Substitutions in a nanobody against IcaR

The target is Staphylococcus aureus IcaR, the negative transcriptional regulator of the icaADBC biofilm operon: MKDKIIDNAITLFSEKGYDGTTLDDIAKSVNIKKASLYYHFDSKKSIYEQSVKCCFDYLNNIIMMNQNKSNYSIDALYQFLFEFIFDIEERYIRMYVQLSNTPEEFSGNIYGQIQDLNQSLSKEIAKFYDESKIKMTKEDFQNLILLFLESWYLKASFSQKFGAVEESKSQFKDEVYSLLNIFLKK

The starting nanobody, numbered sequentially rather than by an antibody scheme, is: EVQLVESGGGVVQPGGSLRLSCAASGFIDDPYILYWYRQAAGIERELIASIILGRTTQYVDSVKGRFTISRDNSENTMYLQMNSLRAEDTGLYYCAATSLGSDDSVGRPNYWGQGTLVTVSS

Here is the predicted structure of the unmutated complex.
């Protein structure tokens, strides 16, 4: 029952945020009374904290699964970026975007988890750096690719909401090729 | 005491199948993420599959389409169905878990099994 509550809460929080989601909404989503939620969780705060933790664990698992690849070519970089944006469950990306609306009492912990995720991403992005092919420093490469990913979390979230996912994938491809023209030595 | 106990390892020919099991016990709060890791000789353990909230599955590319992770909530048992096995799948397979309320770093299991050996050889 705890897993089912958190699973449905992730969907609700991803769509409506913390303040926009009520305990009644959560209880209805799993067909129980509001009072029955308190058998499993102390508060909406506890449900939200565990929902956020699940989101970050999911995203970090994608990074961990990439760490032992034998191929770090530019083509593999495109696939990594595409998978990180479009091959994940939509509600997890929406949940991440909704963190911008998180109440102040959660902000310190959530900010720390964002920093840890970005550090792990930057380390993984660095493996794709090839001084012979890329005309900027490793640090500049890491920073620009990470900024590109962060902007695409928002863009992908909008495309999901407005039914434009296939158009968005095409735009993503065009934008990656534009970045390659900037980065690659010719 | 928290225990994760793997079983189902063995010797199999290339192209064969095995089903691994992980029995979980002793948790105060049931784990919400269950993992399979693999360790080949001389290499660090690698995460190969996970199941979050009994529903959301993730796989590394090298096993995607061949391996299936699943969970039986009524028996606190996780499974890894391994099909189309290859020689490079040889190694120790570890069950791992993360429970709610643990004070841990994100993306690391809190609990580990002892491993079950899978050997793919002709």
């Amino acid at each position: 029952m705890k897993d089912k509550i958190i699973d449905n809460a992730i969907t609700l929080f991803s769509e409506k945020g913390y303040d926009g989601t009520t305990l009644d909404d959560i209880a209805k989503s799993v067909n129980i009374k509001k009072a029955s939620l308190y058998y499993h969780f102390d508060s909406k705060k506890s449900i939200y904290e565990q929902s956020v933790k699940c989101c970050f664990d999911y995203l970090n698992n994608i990074i961990m699964m990439n760490q032992n690849k034998s191929n770090y070519s530019i083509d593999a970089l495109y696939q990594f970026l595409f998978e990180f944006i479009f091959d994940i469950e939509e509600r997890y990306i929406r949940m991440y975007v909704q963190l911008s609306n998180t109440p102040e009492e959660f902000s310190g912990n959530i900010y720390g988890q964002i920093q840890d995720l970005n550090q792990s991403l930057s380390k993984e992005i660095a493996k794709f750096y090839d001084e012979s092919k890329i005309k900027m420093t490793k640090e500049d490469f890491q920073n620009l690719i990470l900024l590109f990913l962060e902007s695409w979390y928002l863009k992908a979230s909008f495309s999901q909401k407005f039914g434009a996912v296939e158009e968005s994938k095409s735009q993503f491809k065009d934008e990656v090729y534009s970045l390659l023209n900037i980065f690659l030595k010719k | 005491e928290v225990q994760l106990v793997e079983s189902g390892g063995g010797v199999v020919q290339p192209g064969g199948s095995l089903r691994l099991s992980c029995a979980a016990s002793g948790f105060i709060d049931d784990p919400y993420i269950l993992y399979w890791y693999r360790q080949a000789a001389g290499i660090e353990r690698e995460l190969i599959a996970s199941i979050i909230l009994g529903r959301t599955t993730q796989y590394v590319d090298s096993v995607k389409g061949r391996f299936t992770i699943s969970r039986d909530n009524s028996e606190n048992t996780m499974y890894l169905q391994m099909n189309s096995l290859r020689a490079e799948d040889t190694g120790l397979y570890y069950c791992a878990a993360t429970s709610l309320g643990s004070d841990d770093s994100v993306g690391r299991p809190n609990y580990w099994g002892q491993g079950t050996l899978v050997t793919v050889s002709s």

All structures and binding effects here are computed, not measured.

1. Following D29H/R55Y/Q58S, the target is predicted to be bound about as well as by the parent, our starting design. Binder Asp29 and Arg55 give up salt bridges to target Lys2 and Asp7, although the new Tyr55 rests against target Lys4 and Asp7. In CDR2, Gln58 hydrogen-bonds to target Asn61 and the Tyr58 backbone, which the shorter serine hardly reaches. New hydrogen bonds elsewhere may offset these losses. We keep the parent.

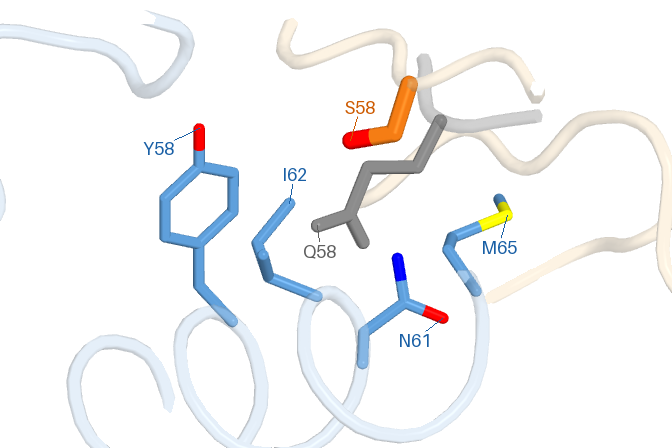
Q58S is shown with the old side chain in gray, the new one in orange, and target Tyr58, Asn61, Ile62 and Met65 in blue. Throughout, dashed lines are the polar contacts of just the one model drawn; the text follows the consensus of the predictions, so the two can differ.

2. The T98S mutant is a stronger predicted binder than the parent. Thr98, in CDR3, only grazes target Lys53, and serine makes no lasting contact, so the site itself does not explain the gain. Losing a methyl group may let the loops settle differently: binder Tyr32 now lies against target Asp57, and binder Thr56 adds contacts with target Arg91 and Tyr92. This mutant becomes the parent.

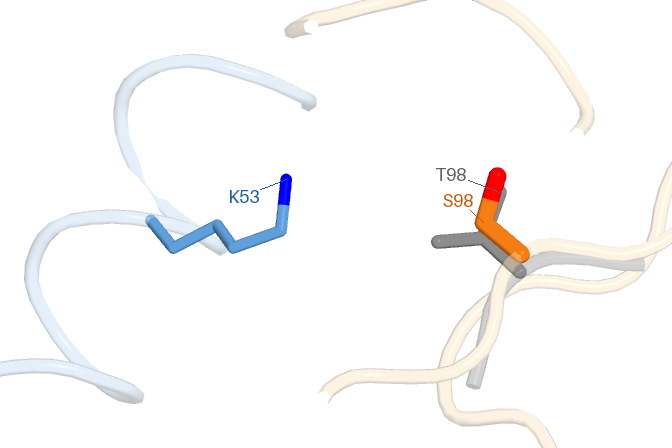
T98S is shown beside target Lys53.

3. If V106S were made, binding would probably be untouched. Val106 in CDR3 sits against target Phe56, Asp57 and Asn60, and the small, polar serine lets go of that patch. Meanwhile, binder Asp104 and Ser105 pick up target Lys53 and Gln113, respectively, suggesting that the loop can compensate. Valine stays for now.

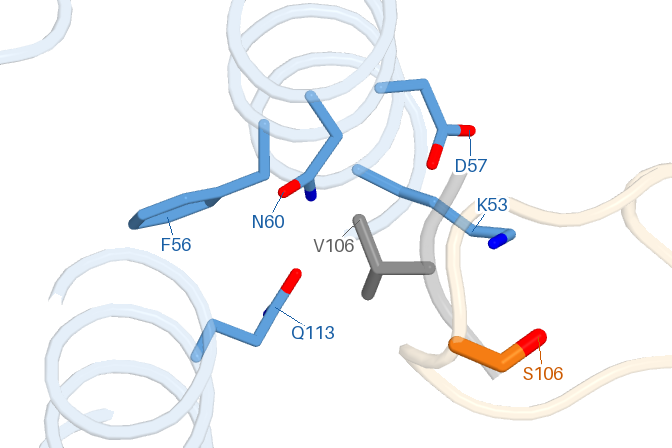
V106S is shown with target Phe56, Asp57 and Asn60.

4. Versus the parent, T56I/D103S is probably the weaker binder, though this prediction is uncertain. Thr56 in CDR2 hydrogen-bonds to target Glu89, Arg91 and Tyr92. Isoleucine, also branched but lacking a hydroxyl, keeps only the packing against target Tyr58. Binder position 103 has no stable contact either way, so the hydroxyl is the likelier cause, although the pair does not isolate it. We keep neither substitution.

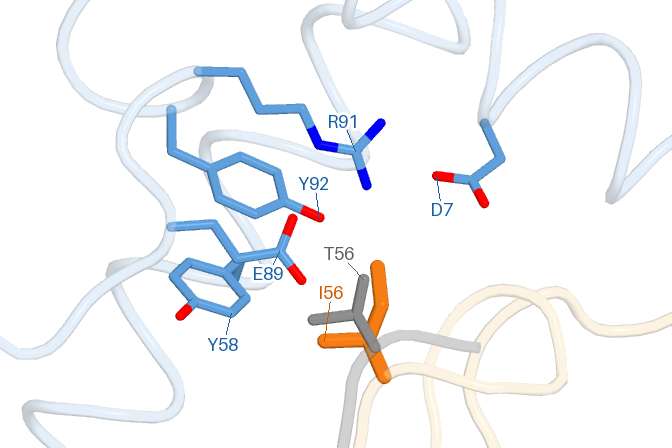
T56I is shown with target Tyr58, Glu89, Arg91 and Tyr92.

5. With L53Q, the modelled hold on the target loosens sharply. Leu53 in CDR2 nestles among target Asp3, Ile6, Asp7 and Cys54, spanning two helical segments. The mutant cannot be placed reliably, so we have no new contacts to read. A reasonable inference is that this site favors a nonpolar side chain and makes an amide costly to bury. Leucine stays.

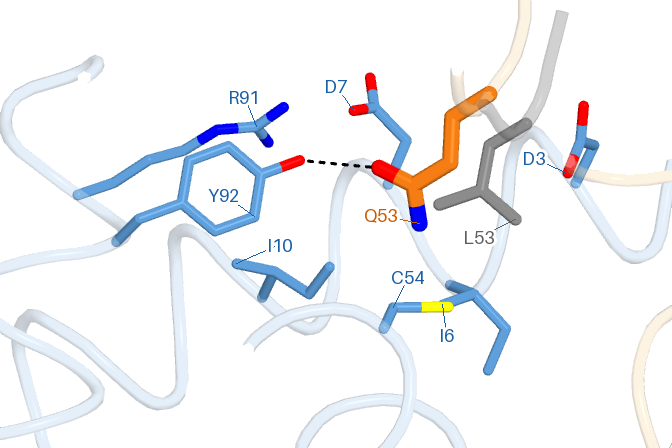
L53Q is shown among target Asp3, Ile6, Asp7 and Cys54.

6. Following L100Q/V106R, we expect the target to be bound about as well as by the parent. In CDR3, Gln100 keeps leucine's contact with target Gln50 but loses Lys53. Binder Arg106 leaves the valine's patch and reaches target Gly112, Gln113 and Asp116, forming a salt bridge with the aspartate. Gains and losses may cancel, and the parent stands.

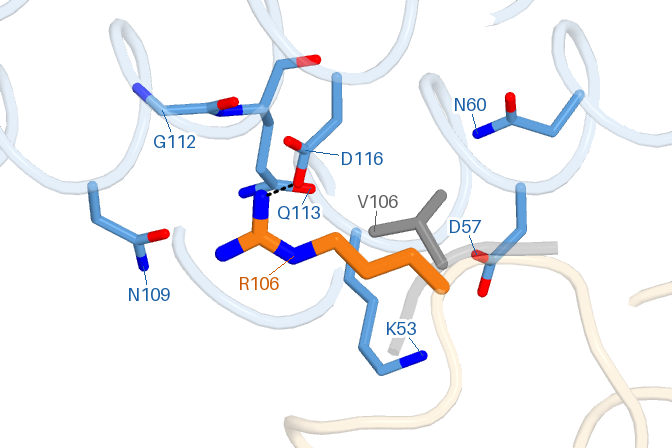
V106R is shown with target Asp57, Asn60, Gly112, Gln113 and Asp116.

7. The L100S mutant is computed to be a weaker binder than the parent. The binder's leucine leans on target Gln50 and Lys53, whereas serine offers just a hydrogen bond to Gln50. Both target side chains have nonpolar stems, and covering them is apparently worth more than that bond. We retain leucine.

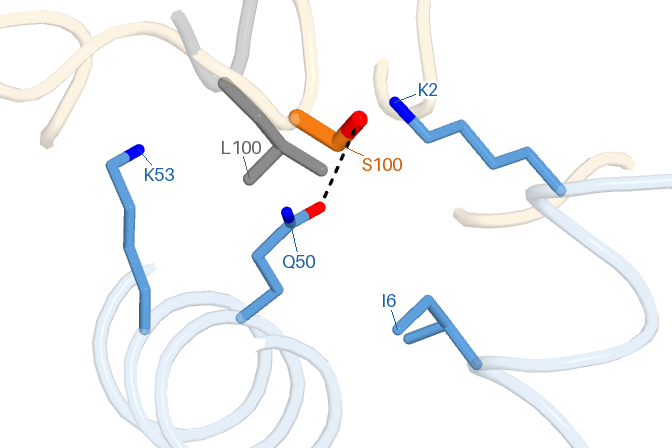
L100S is shown with target Gln50 and Lys53.

8. If Y32R/G107V were made, binding is predicted to be compromised. Tyr32 in CDR1 hydrogen-bonds to both target Lys53 and Asp57. Arginine forms a salt bridge with the aspartate but brings its positive charge close to the lysine. In CDR3, Val107 replaces glycine's backbone hydrogen bond to target Asp57 with simple packing. Either change could be responsible, and neither goes forward.

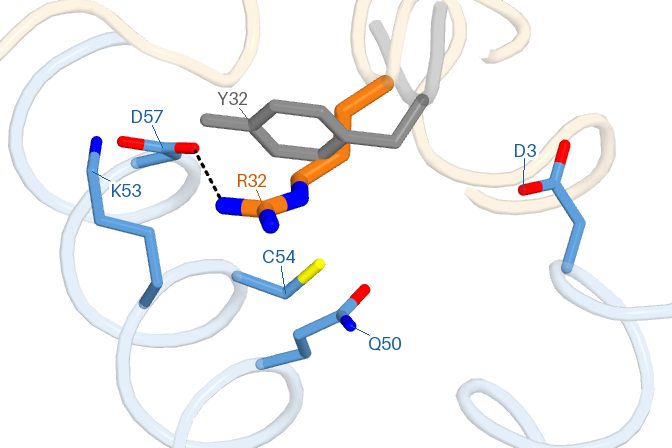
Y32R is shown with target Lys53, Cys54 and Asp57.

9. Versus the parent, P31G/V106A is expected to be an equally good binder. Pro31 in CDR1 only brushes target Asp3, while glycine, with its flexible backbone and free amide NH, makes a backbone hydrogen bond to it. Binder Ala106 retains little of valine's packing against target Phe56, Asp57 and Asn60, and binder Tyr32 loses contacts too. With no net gain, we keep the parent.

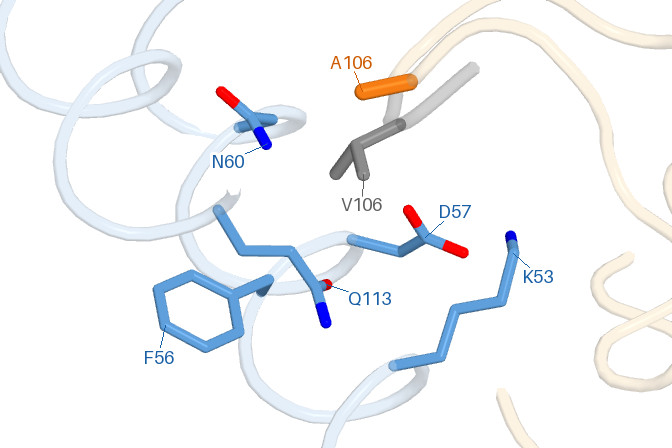
V106A is shown with target Phe56, Asp57 and Asn60.

10. With I28F/G101A, the predicted hold on the target tightens. Direct contacts explain little: binder position 28 has no steady partner before or after, and Ala101 in CDR3 only just reaches target Gln50. CDR1 does rearrange around target Lys2, with binder Asp29 and Pro31 pressing against it and Asp30 taking over the salt bridge from Asp29. The benefit may therefore lie in loop shape. Both substitutions enter the parent.

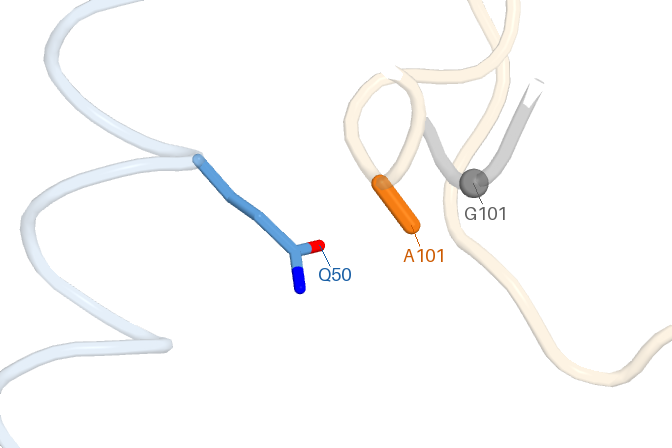
G101A is shown beside target Gln50.

11. Following S98N/D104N/S105T, the target is predicted to be bound slightly less well than by the parent. All three sit in CDR3. Asn98 turns serine's glancing contacts with target Lys53 and Asp57 into hydrogen bonds, while binder Asn104 and Thr105 only skim the same area. These contacts do not account for the dip, though new polar bonds need not repay the cost of displacing water. The parent stays.

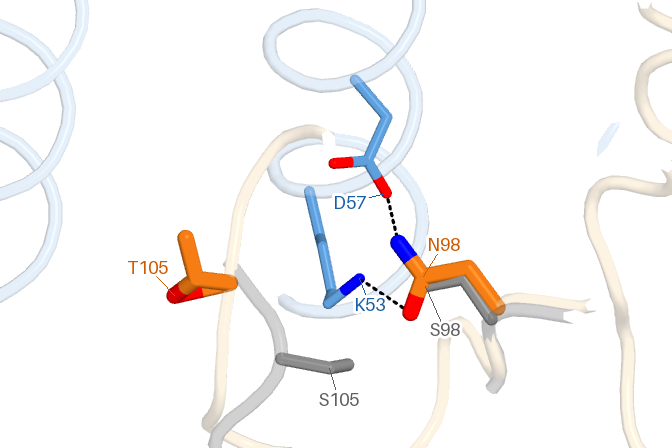
S98N/S105T is shown with target Lys53 and Asp57.

12. The P31N/S50I/Y59I mutant is a far weaker predicted binder than the parent. Beforehand, binder Pro31 rests on target Lys2, and Ser50 and Tyr59 in CDR2 lie at the fringe of target Met65. Afterwards, no dependable binding arrangement emerges. A bulky isoleucine in place of serine might crowd the interface, but we cannot separate the three substitutions, and all are dropped.

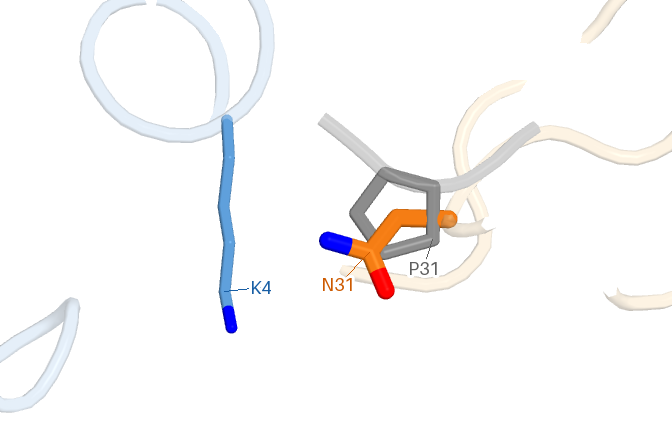
P31N is shown near target Lys4, with the old binder laid onto the new pose.

13. If P31G/D104N/V106G were made, we would expect binding to improve. Binder Gly31 trades proline's packing against target Lys2 for a backbone hydrogen bond to Asp3. Binder Asn104 bonds through its backbone to target Lys53, where aspartate had no steady contact. Position 106 of the binder stays peripheral, and its Leu100 now reaches target Ile6. P31G and D104N each appear in earlier mutants that bring no gain, so the combination or the updated parent may matter. All three go forward.

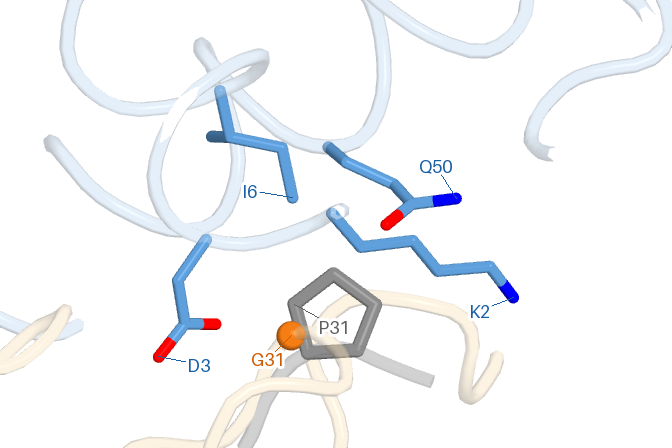
P31G is shown with target Lys2, Asp3, Ile6 and Gln50.

14. Versus the parent, F28G/Q58L/S105T is modelled as an equally good binder. Leu58 in CDR2 gives up glutamine's hydrogen bonds but fits against target Tyr58, Ile62 and Met65, a largely nonpolar patch suited to leucine. Binder Gly28 gains a backbone hydrogen bond to target Lys2, and binder Thr105 a hydrogen bond to target Asp116, each replacing a faint contact. The exchange seems even, so the parent remains.

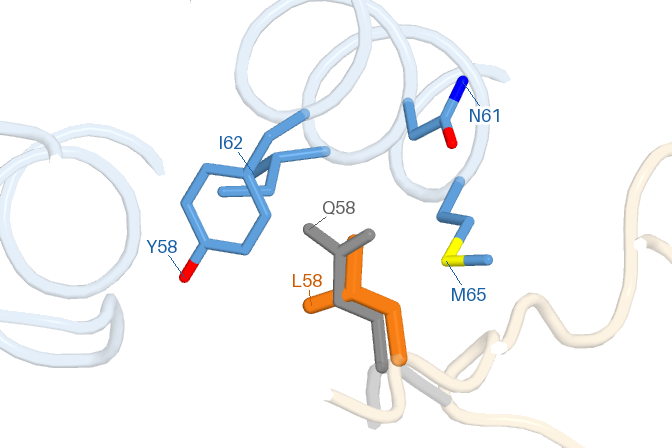
Q58L is shown with target Tyr58, Asn61, Ile62 and Met65.

15. With I33N/L100H, the computed hold on the target loosens. In CDR1, Asn33 hydrogen-bonds to target Asp57, where isoleucine provides packing. Binder His100 keeps leucine's contacts with target Gln50, Lys53 and Cys54 but loses Ile6. The nanobody also shifts, and its Leu53 and Arg55 both lose target Asp7. The more polar pair may seat the binder less well, and we keep neither.

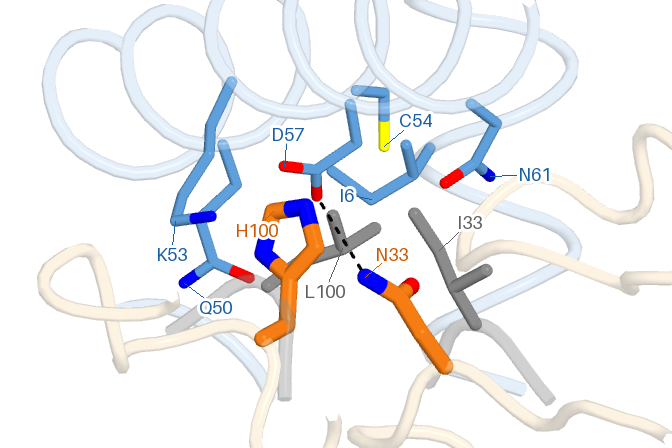
I33N/L100H is shown with target Ile6, Gln50, Lys53, Cys54 and Asp57.

16. Following D30Q/L53V/S102E, the target is expected to be bound slightly less well than by the parent. Binder Val53 still meets target Asp3, Ile6 and Asp7 but falls short of Cys54. Binder Gln30 has only a light touch on target Lys2, where aspartate packs, and binder position 102 remains marginal. The mild loss, compared with L53Q, fits a preference for nonpolar chemistry there, although valine is not tested alone. We keep the parent.

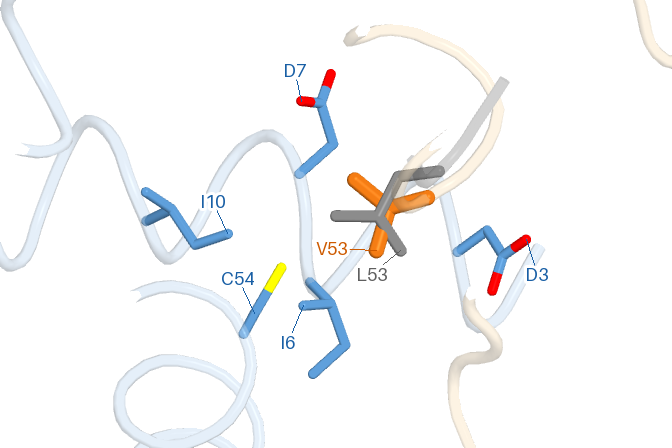
L53V is shown among target Asp3, Ile6, Asp7, Ile10 and Cys54.

The best design is therefore mutant 13, which carries I28F/P31G/T98S/G101A/D104N/V106G and is predicted to bind far better than the start, with a confidently modelled interface: EVQLVESGGGVVQPGGSLRLSCAASGFFDDGYILYWYRQAAGIERELIASIILGRTTQYVDSVKGRFTISRDNSENTMYLQMNSLRAEDTGLYYCAASSLASDNSGGRPNYWGQGTLVTVSS

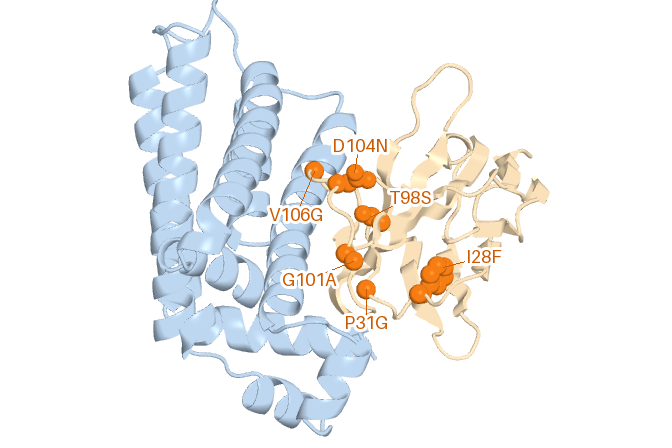
The final complex has the target in pale blue, the binder in pale orange, and side chains that differ from the start as orange spheres.

So what does IcaR want from a binder? The predictions favor leucine-sized nonpolar side chains at binder positions 53 and 100, both lying against target Ile6 and Cys54. Around them, they favor keeping binder Ile33 against target Asp57 and probably a hydroxyl at binder position 56, near target Glu89. Binder Leu47, Ile52, Gln58 and Val60 cover the target helix from Tyr58 to Met65, while binder Arg55, Arg71 and Asp61 pair with target Asp7, Asp3 and Lys69, respectively.

In the binder's loops, the predictions favor serine at 98 and, in combination, Phe28 with Ala101 and Gly31 with Asn104 and Gly106, perhaps because these help the backbone approach the target. Binder positions 58 and 106 tolerate varied chemistry. The predictions argue against glutamine at 53 and serine at 100 and, with the blame unassigned, against Y32R/G107V, I33N/L100H and especially P31N/S50I/Y59I. On this surface, an added hydrogen bond or salt bridge does not by itself mean better predicted binding.